The starting design was a nanobody (VHH) modelled against an AraC-type DNA-binding domain-containing protein from Burkholderiales, possibly a single domain of it. All structures and binding effects described here were computed, and none was measured in the laboratory.

Target sequence: MPQYATIQGHVTYREGDGMPIAIPQGPVELTHAADSVTLSWQESNGAAGLAALPRDQFERYVREGLIALQN

Starting nanobody: DVQLVESGGGLVQPGGSLRLSCAASGFTSSIRAMSWFRQAPGKEREFIGAILVSSGRAYYAVSEKGRFTISRDNSKNTLYLQMNSLRPEDTAVYYCAALSRGGRFSKSENQDYWGQGTLVTVSS

The two are predicted to dock like this:
């Protein structure tokens, strides 16, 4: 079941060996898998994106308060 | 590798409807989002909308006002674009795209795979 969260700090992801890419602050939808969480979003200017985080990295962001789960 | 093949384009009168298909083949398990873009003569390629594979959620360009509907048949790895109330301004080559990495799937430069396009002409 999808969940929602809010990015409220500096949260990044990497794809391969590239530079870290910031996820925009604001609302995201979560899609959970066994070893990862995919975040997806649409910005007010219409840009839309996704990022897959390893589950341990996602959980660390939540513990640090940079991602706030919405209940 | 992933191959994308669009079909269903053609000539349609204003006010008509058309359904485009995009069949994905090859290493399709890598695909995270599938998108529709279009390019009218003399214009840049324009994002129409996308579906996330994992959730099935569709995202539409801000300018899109409900005449187009995106859907996907998971069992066939096929993306659809239902276009209703067509107007001459909708005349364009319509492209299917797929993204297997993270990033903004609304940007044409971020797509990992492209189809060759299917022409839609809306004219009386």
């Amino acid at each position: 079941m999808p969940q929602y969260a809010t990015i409220q700090g500096h949260v990044t992801y990497r794809e391969g060996d590239g530079m870290p890419i910031a996820i925009p602050q604001g609302p995201v939808e979560l899609t959970h898998a066994a070893d990862s969480v995919t975040l997806s979003w649409q910005e007010s200017n219409g840009a839309a994106g996704l990022a897959a985080l390893p589950r341990d990295q996602f959980e660390r962001y939540v513990r640090e308060g940079l991602i706030a789960l919405q209940n | 590798d992933v191959q994308l093949v669009e079909s269903g384009g053609g000539l349609v009168q204003p006010g008509g409807s058309l359904r485009l298909s995009c069949a994905a083949s090859g290493f399709t398990s890598s695909i995270r989002a599938m998108s529709w873009f279009r390019q009218a003569p003399g214009k840049e390629r324009e994002f129409i909308g996308a579906i996330l594979v994992s959730s099935g959620r569709a995202y539409y360009a801000v300018s899109e006002k409900g005449r187009f509907t995106i859907s996907r048949d998971n069992s066939k790895n096929t993306l659809y674009l239902q276009m209703n109330s067509l107007r001459p301004e909708d005349t364009a080559v319509y492209y299917c795209a797929a993204l297997s990495r993270g990033g903004r799937f609304s940007k044409s430069e971020n797509q990992d795979y492209w189809g060759q396009g299917t022409l839609v002409t809306v004219s009386s």

Residues are numbered sequentially along each chain, not by an antibody scheme. The binder's CDR3 lay along a target strand, with G103 pairing backbone to backbone with target L50, and F105 and S106 with target A48. Binder R104 formed a salt bridge with target E43, while binder R101 and G102 met target E15 in a loop. From CDR2, R57 formed a salt bridge with target E29 and Y59 hydrogen-bonded to target S40. The backbone of framework Y60 bonded to target Q42, and R32 of CDR1 rested against target L50. This design was the first baseline, the running best from which each mutant was made and against which it was judged.

## Mutant 1: R104I

Replacing R104 in CDR3 with isoleucine reduced predicted binding. The arginine had paired with target E43 and lain against A48, whereas the mutant could not be placed reliably. A short, beta-branched side chain with no polar group may be a poor match for this partly polar site. The baseline stayed as it was.

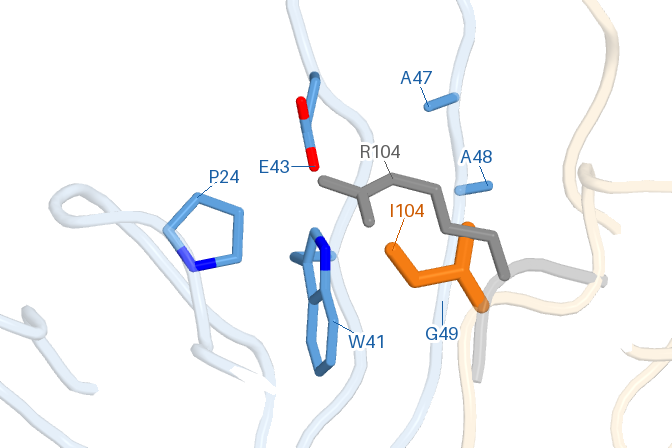
R104I, with the old side chain in gray, the new one in orange, and target residues including W41, E43 and A48 in blue. Dashes in these pictures mark polar contacts in a single prediction; the text counts only contacts that most of the models share.

## Mutant 2: R32Y and R104I

With R32Y in CDR1 and R104I made together, predicted binding was reduced. Binder R32 had contacted target L50, and binder R104 had reached target E43 and A48. No dependable pose emerged, and the pair was dropped. The tyrosine did not rescue R104I, but its own effect could not be separated out.

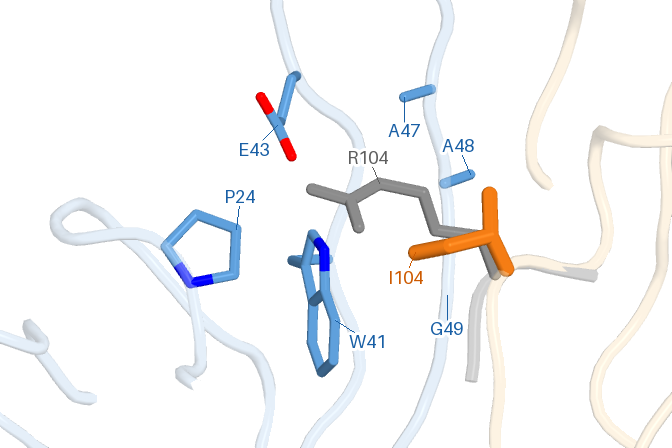
The R104I replacement of mutant 2, near target W41, E43 and A48.

## Mutant 3: G103I

G103I, in CDR3, reduced predicted binding and was not kept. The glycine backbone had hydrogen-bonded to target Y13 and to the main chain of L50. The mutant's placement was uncertain, but a residue this close to a strand probably has little room for a branched side chain.

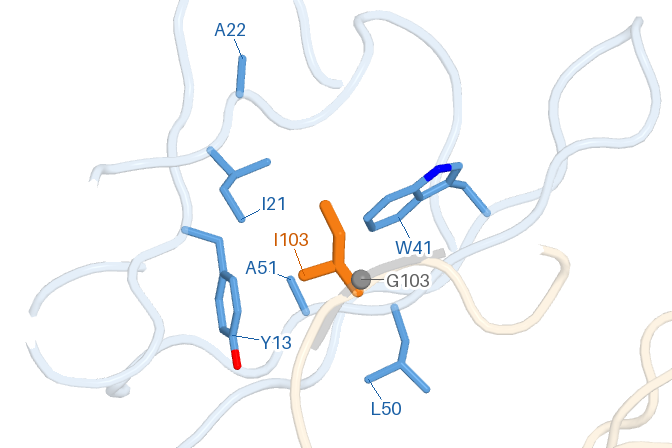
G103I among target residues Y13, W41, L50 and A51.

## Mutant 4: F105S

When F105 in CDR3 became serine, predicted binding was reduced. The phenylalanine had covered target A48, G49 and L50 while its backbone paired with A48. Serine could in principle keep that bond, so the missing hydrophobic surface is the likelier cause, though there was no trustworthy pose to check. F105 stayed.

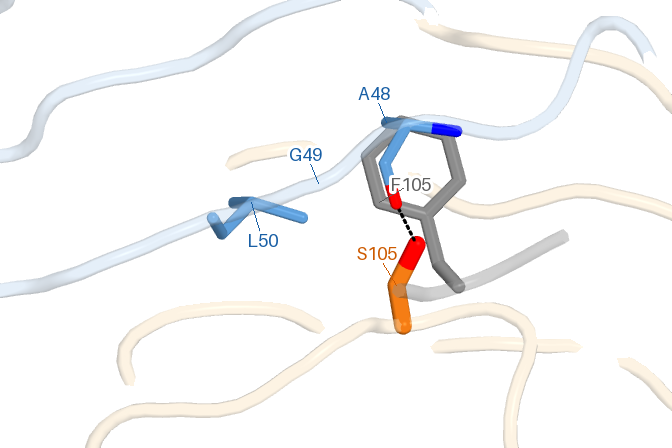
F105S beside target A48, G49 and L50.

## Mutant 5: S54W

The CDR2 replacement S54W left predicted binding essentially unchanged. Serine had only grazed target T31, and tryptophan, for all its size, merely brushed T31 and A33. The ring apparently found room without finding a snug fit, and the starting design remained the baseline.

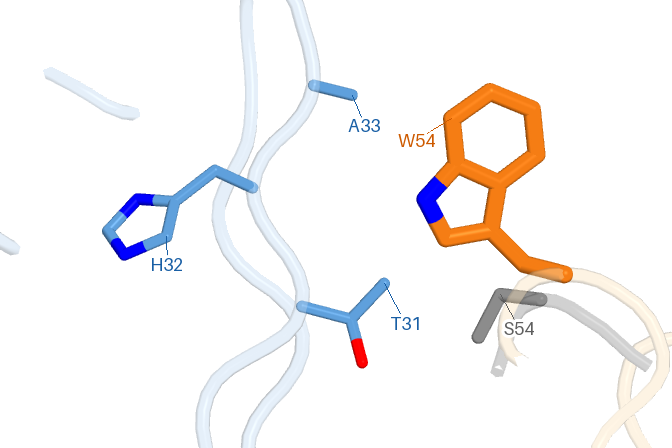
S54W near target T31, H32 and A33.

## Mutant 6: F105H

Histidine in place of binder F105 reduced predicted binding. No reliable complex showed what became of the contacts with target A48, G49 and L50. Histidine keeps a flat ring but is smaller and more polar, which presumably suits this apolar stretch less well. The replacement was discarded.

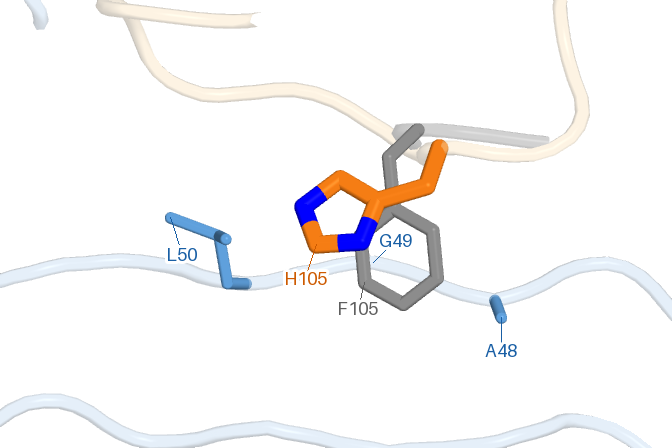
F105H laid onto the baseline pose, with target A48, G49 and L50.

## Mutant 7: F105W

For F105W, predicted binding was reduced, and the baseline stood. Tryptophan offered more aromatic surface to the target's A48 to L50 segment, yet the model could not settle on a pose. Together with serine and histidine, this suggested that the site selects for shape as well as hydrophobicity.

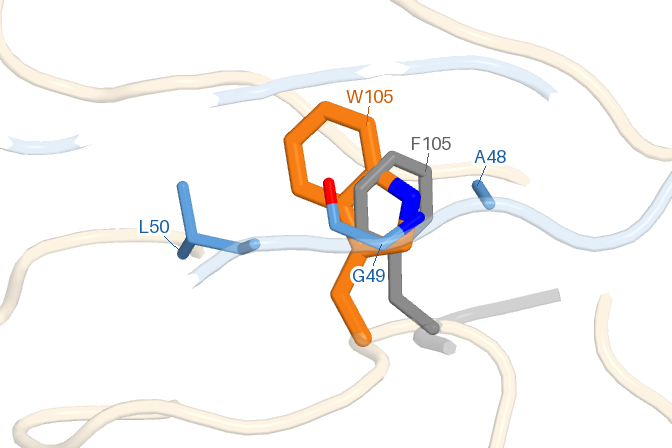
F105W alongside target A48, G49 and L50.

## Mutant 8: A33F

Changing A33 in CDR1 to phenylalanine reduced predicted binding. The alanine had made only glancing contact with target L50, and the mutant had no well-defined binding position. The ring may have crowded the neighbouring binder loops, since a light contact need not mean there is space to fill. Alanine was retained.

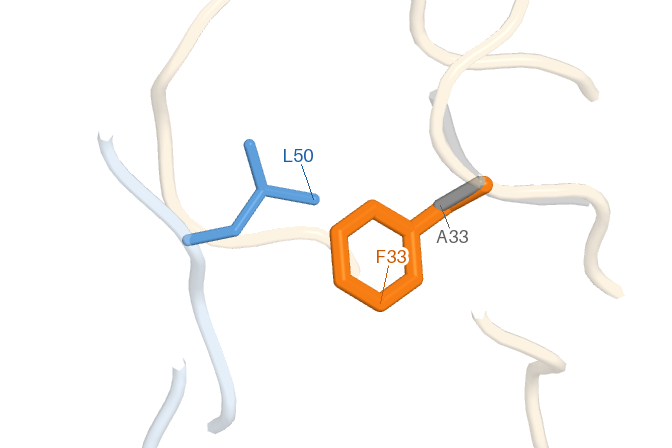
A33F laid onto the baseline pose, next to target L50.

## Mutant 9: G102S

G102S, in CDR3, greatly improved predicted binding. Glycine had offered a backbone hydrogen bond to target E15. Serine instead nestled against target Y13 and A51 and hydrogen-bonded to the backbone of A52, plausibly extending the loop's hold along the strand.

Elsewhere, binder R101 lost its packing against target E15, binder G103 its bond to target Y13, and binder R104 its salt bridge with target E43. Those interactions were evidently dispensable in this setting. The mutant became the baseline.

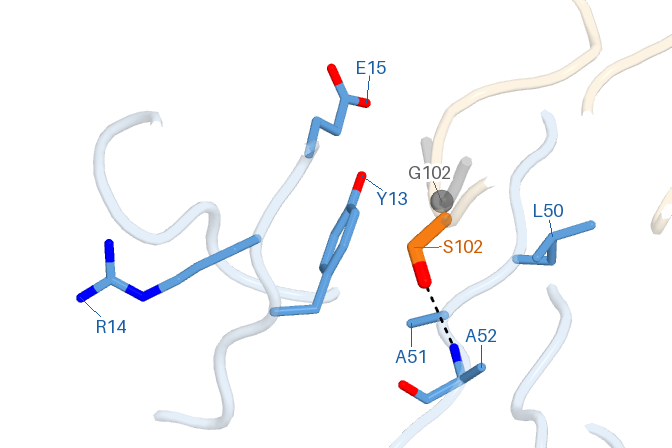
G102S with target Y13, E15, A51 and A52.

## Mutant 10: R32Y and S102G

Combining R32Y with the reversion S102G sharply reduced predicted binding. Binder residue 32 exchanged target L50 for S36. The restored glycine gave up target Y13, A51 and A52 for a backbone bond to R14. Binder R104 regained its salt bridge with target E43, while binder Y59 lost its packing against target S40. Given mutant 9, removing the serine probably explained much of the drop, though the tyrosine may have contributed. Neither replacement was kept.

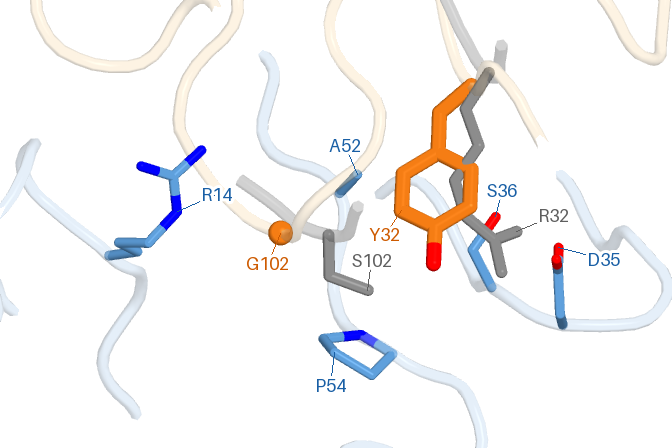
S102G and R32Y, with the baseline binder laid onto the new pose near target R14, S36 and A52.

## Mutant 11: S54I

With isoleucine replacing S54 in CDR2, predicted binding was improved. Where serine had hardly reached target T31, isoleucine sat firmly against it. A compact aliphatic side chain can meet the threonine's methyl group, and it seemed to fit here as the broad tryptophan ring had not. S54I joined G102S in the baseline.

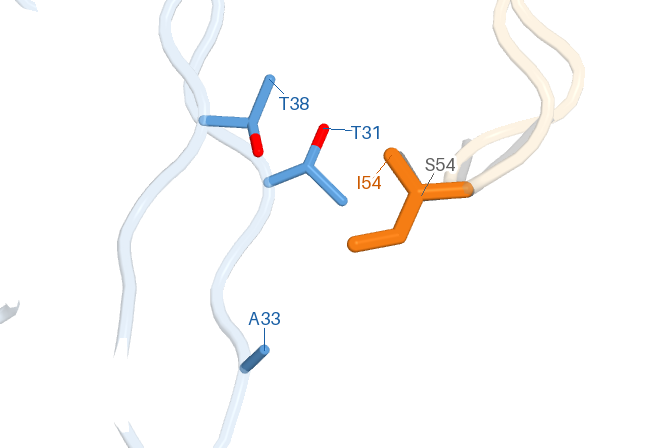
S54I near target T31, A33 and T38.

## Mutant 12: N110R

The CDR3 replacement N110R reduced predicted binding by a wide margin and was dropped. Asparagine had lightly touched target E15, but arginine made no persistent target contact despite its complementary charge. Binder L99 gained contact with target L50. These small changes did not explain so large a loss.

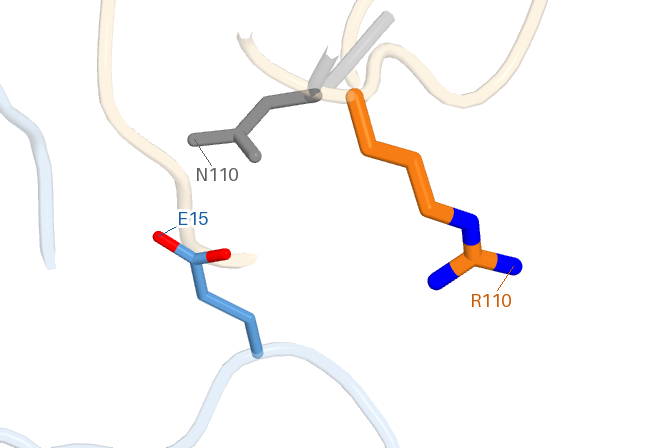
N110R and target E15.

## Mutant 13: S102F

Putting phenylalanine in place of binder S102 greatly reduced predicted binding. The hydrogen bond to target A52 disappeared, the ring lay against target S36, A52, L53 and P54, and the pose shifted. Binder R32 left target L50 for a salt bridge with D35 and a hydrogen bond to S36, and binder L52 met target T31. Meanwhile, binder Y59 and Y60 lost their hold on target Q42. The ring was probably too large for the serine's niche, and the new contacts did not compensate. S102 stayed.

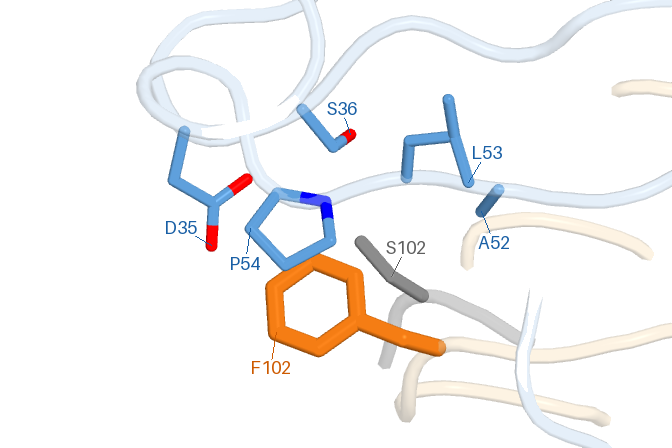
S102F, with the baseline binder laid onto the new pose near target S36, A52, L53 and P54.

## Mutant 14: R32K and F105M

R32K and F105M together reduced predicted binding, leaving the baseline in place. Lysine still touched target L50, and methionine kept both the backbone bond to target A48 and the packing across A48 to L50. Binder L99 also gained contact with target L50, so the contacts gave no clear explanation. Flexible methionine might fit less well than a rigid ring, but neither replacement was tested alone.

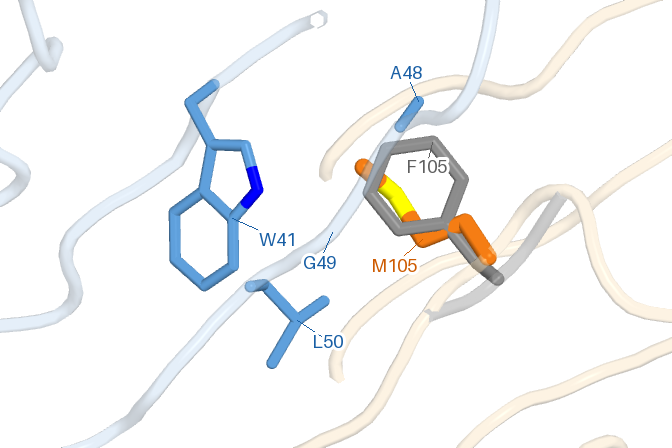
F105M with target W41, A48, G49 and L50.

## Mutant 15: Y59H and F105N

In the mutant carrying Y59H and F105N, predicted binding was greatly reduced. Binder Y59 had hydrogen-bonded to target S40 and stretched across S40, W41 and Q42, while binder F105 had covered target A48 to L50. The mutant's pose was too uncertain to read. Smaller, more polar residues probably weakened packing, though the share of each was unknown. Both were discarded.

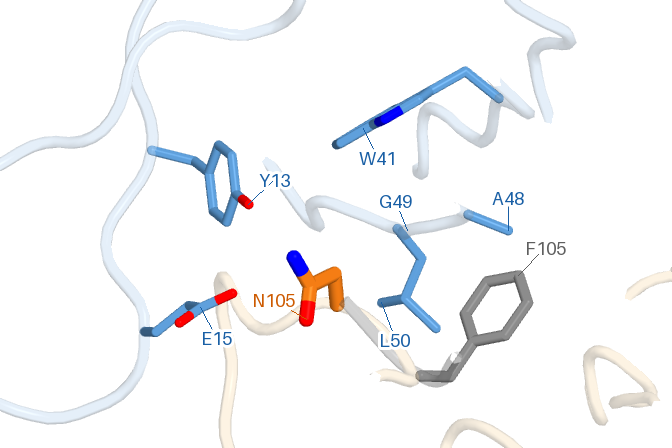
F105N laid onto the baseline pose, with target residues including A48, G49 and L50.

## Mutant 16: R104Y and S108A

The CDR3 pair R104Y and S108A improved predicted binding. In the baseline, R104 had merely leaned on target A48. Tyrosine hydrogen-bonded to target W41 and E43 and fitted against them as well as A47, A48 and G49. Binder framework residue V62 also gained contact with target N45.

Binder residue 108 had no lasting target contact as either serine or alanine. The contacts therefore pointed to the tyrosine, whose ring and hydroxyl suit a mixed apolar and polar site, but an effect of S108A on the loop could not be excluded. Both were carried forward.

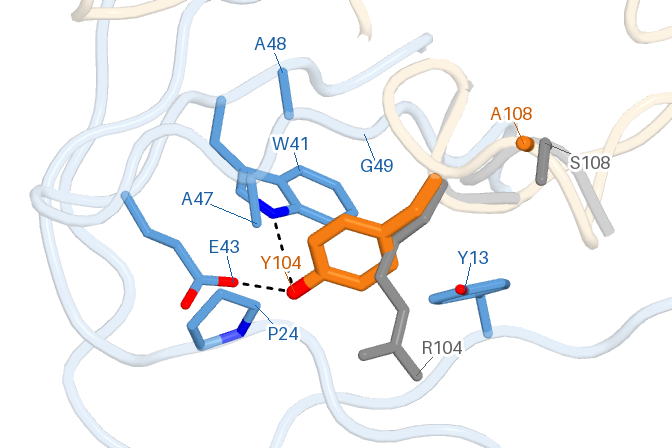
R104Y and S108A, with target residues including W41, E43, A47 and A48.

## Mutant 17: S106V

Valine in place of S106 in CDR3 strongly reduced predicted binding and was not adopted. It still touched target A47 and A48, but the serine's side-chain and main-chain hydrogen bonds to the A48 backbone were gone. Binder S55, R57 and Y59 also lost packing against target T31, E29 and S40, respectively, although binder L99 gained contact with target L50. The small hydroxyl-bearing side chain probably helped seat CDR3, and CDR2 with it.

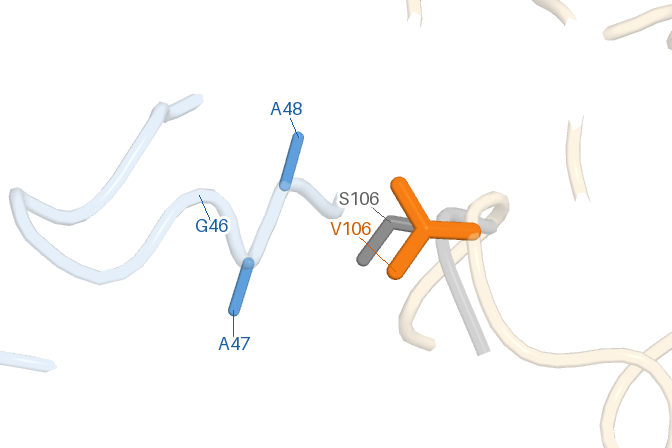
S106V beside target G46, A47 and A48.

## The final design

The best design was mutant 16, carrying S54I, G102S, R104Y and S108A. Its predicted binding was greatly improved over the start, and its interface was modelled with confidence.

Final nanobody: DVQLVESGGGLVQPGGSLRLSCAASGFTSSIRAMSWFRQAPGKEREFIGAILVISGRAYYAVSEKGRFTISRDNSKNTLYLQMNSLRPEDTAVYYCAALSRSGYFSKAENQDYWGQGTLVTVSS

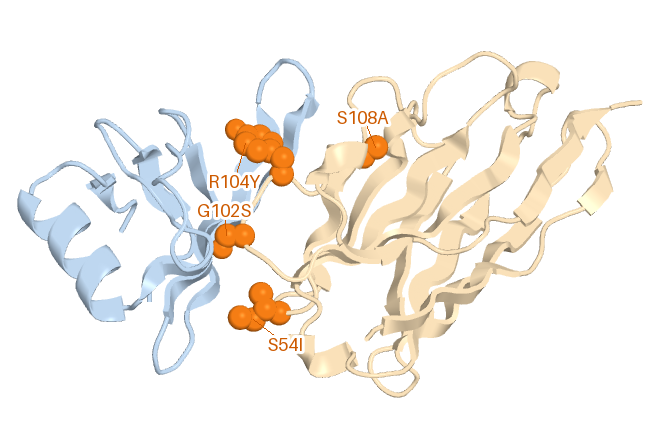
The whole final complex, with the target in pale blue, the binder in pale orange, and the side chains that differ from the start as orange spheres.

## What this target wants from a binder

The predictions favored a CDR3 that paired with the target's A48 to A52 strand through the backbones of binder residues 103, 105 and 106. Along that loop, they preferred small hydrogen-bonding serines at 102 and 106, glycine at 103, and phenylalanine at 105. Tyrosine at 104, tested only alongside S108A, added packing and hydrogen bonds at target W41 and E43.

In CDR2, the favored design set a compact hydrophobic residue at 54 against target T31, kept R57 paired with target E29, and laid Y59 across target S40 to Q42, supported by framework Y60.

The predictions argued against bulk at binder positions 33, 102 and 103, isoleucine at 104, valine at 106, arginine at 110, and smaller, more polar or larger substitutes for F105. Overall, they favored a close fit that preserved the strand pairing over added size or charge.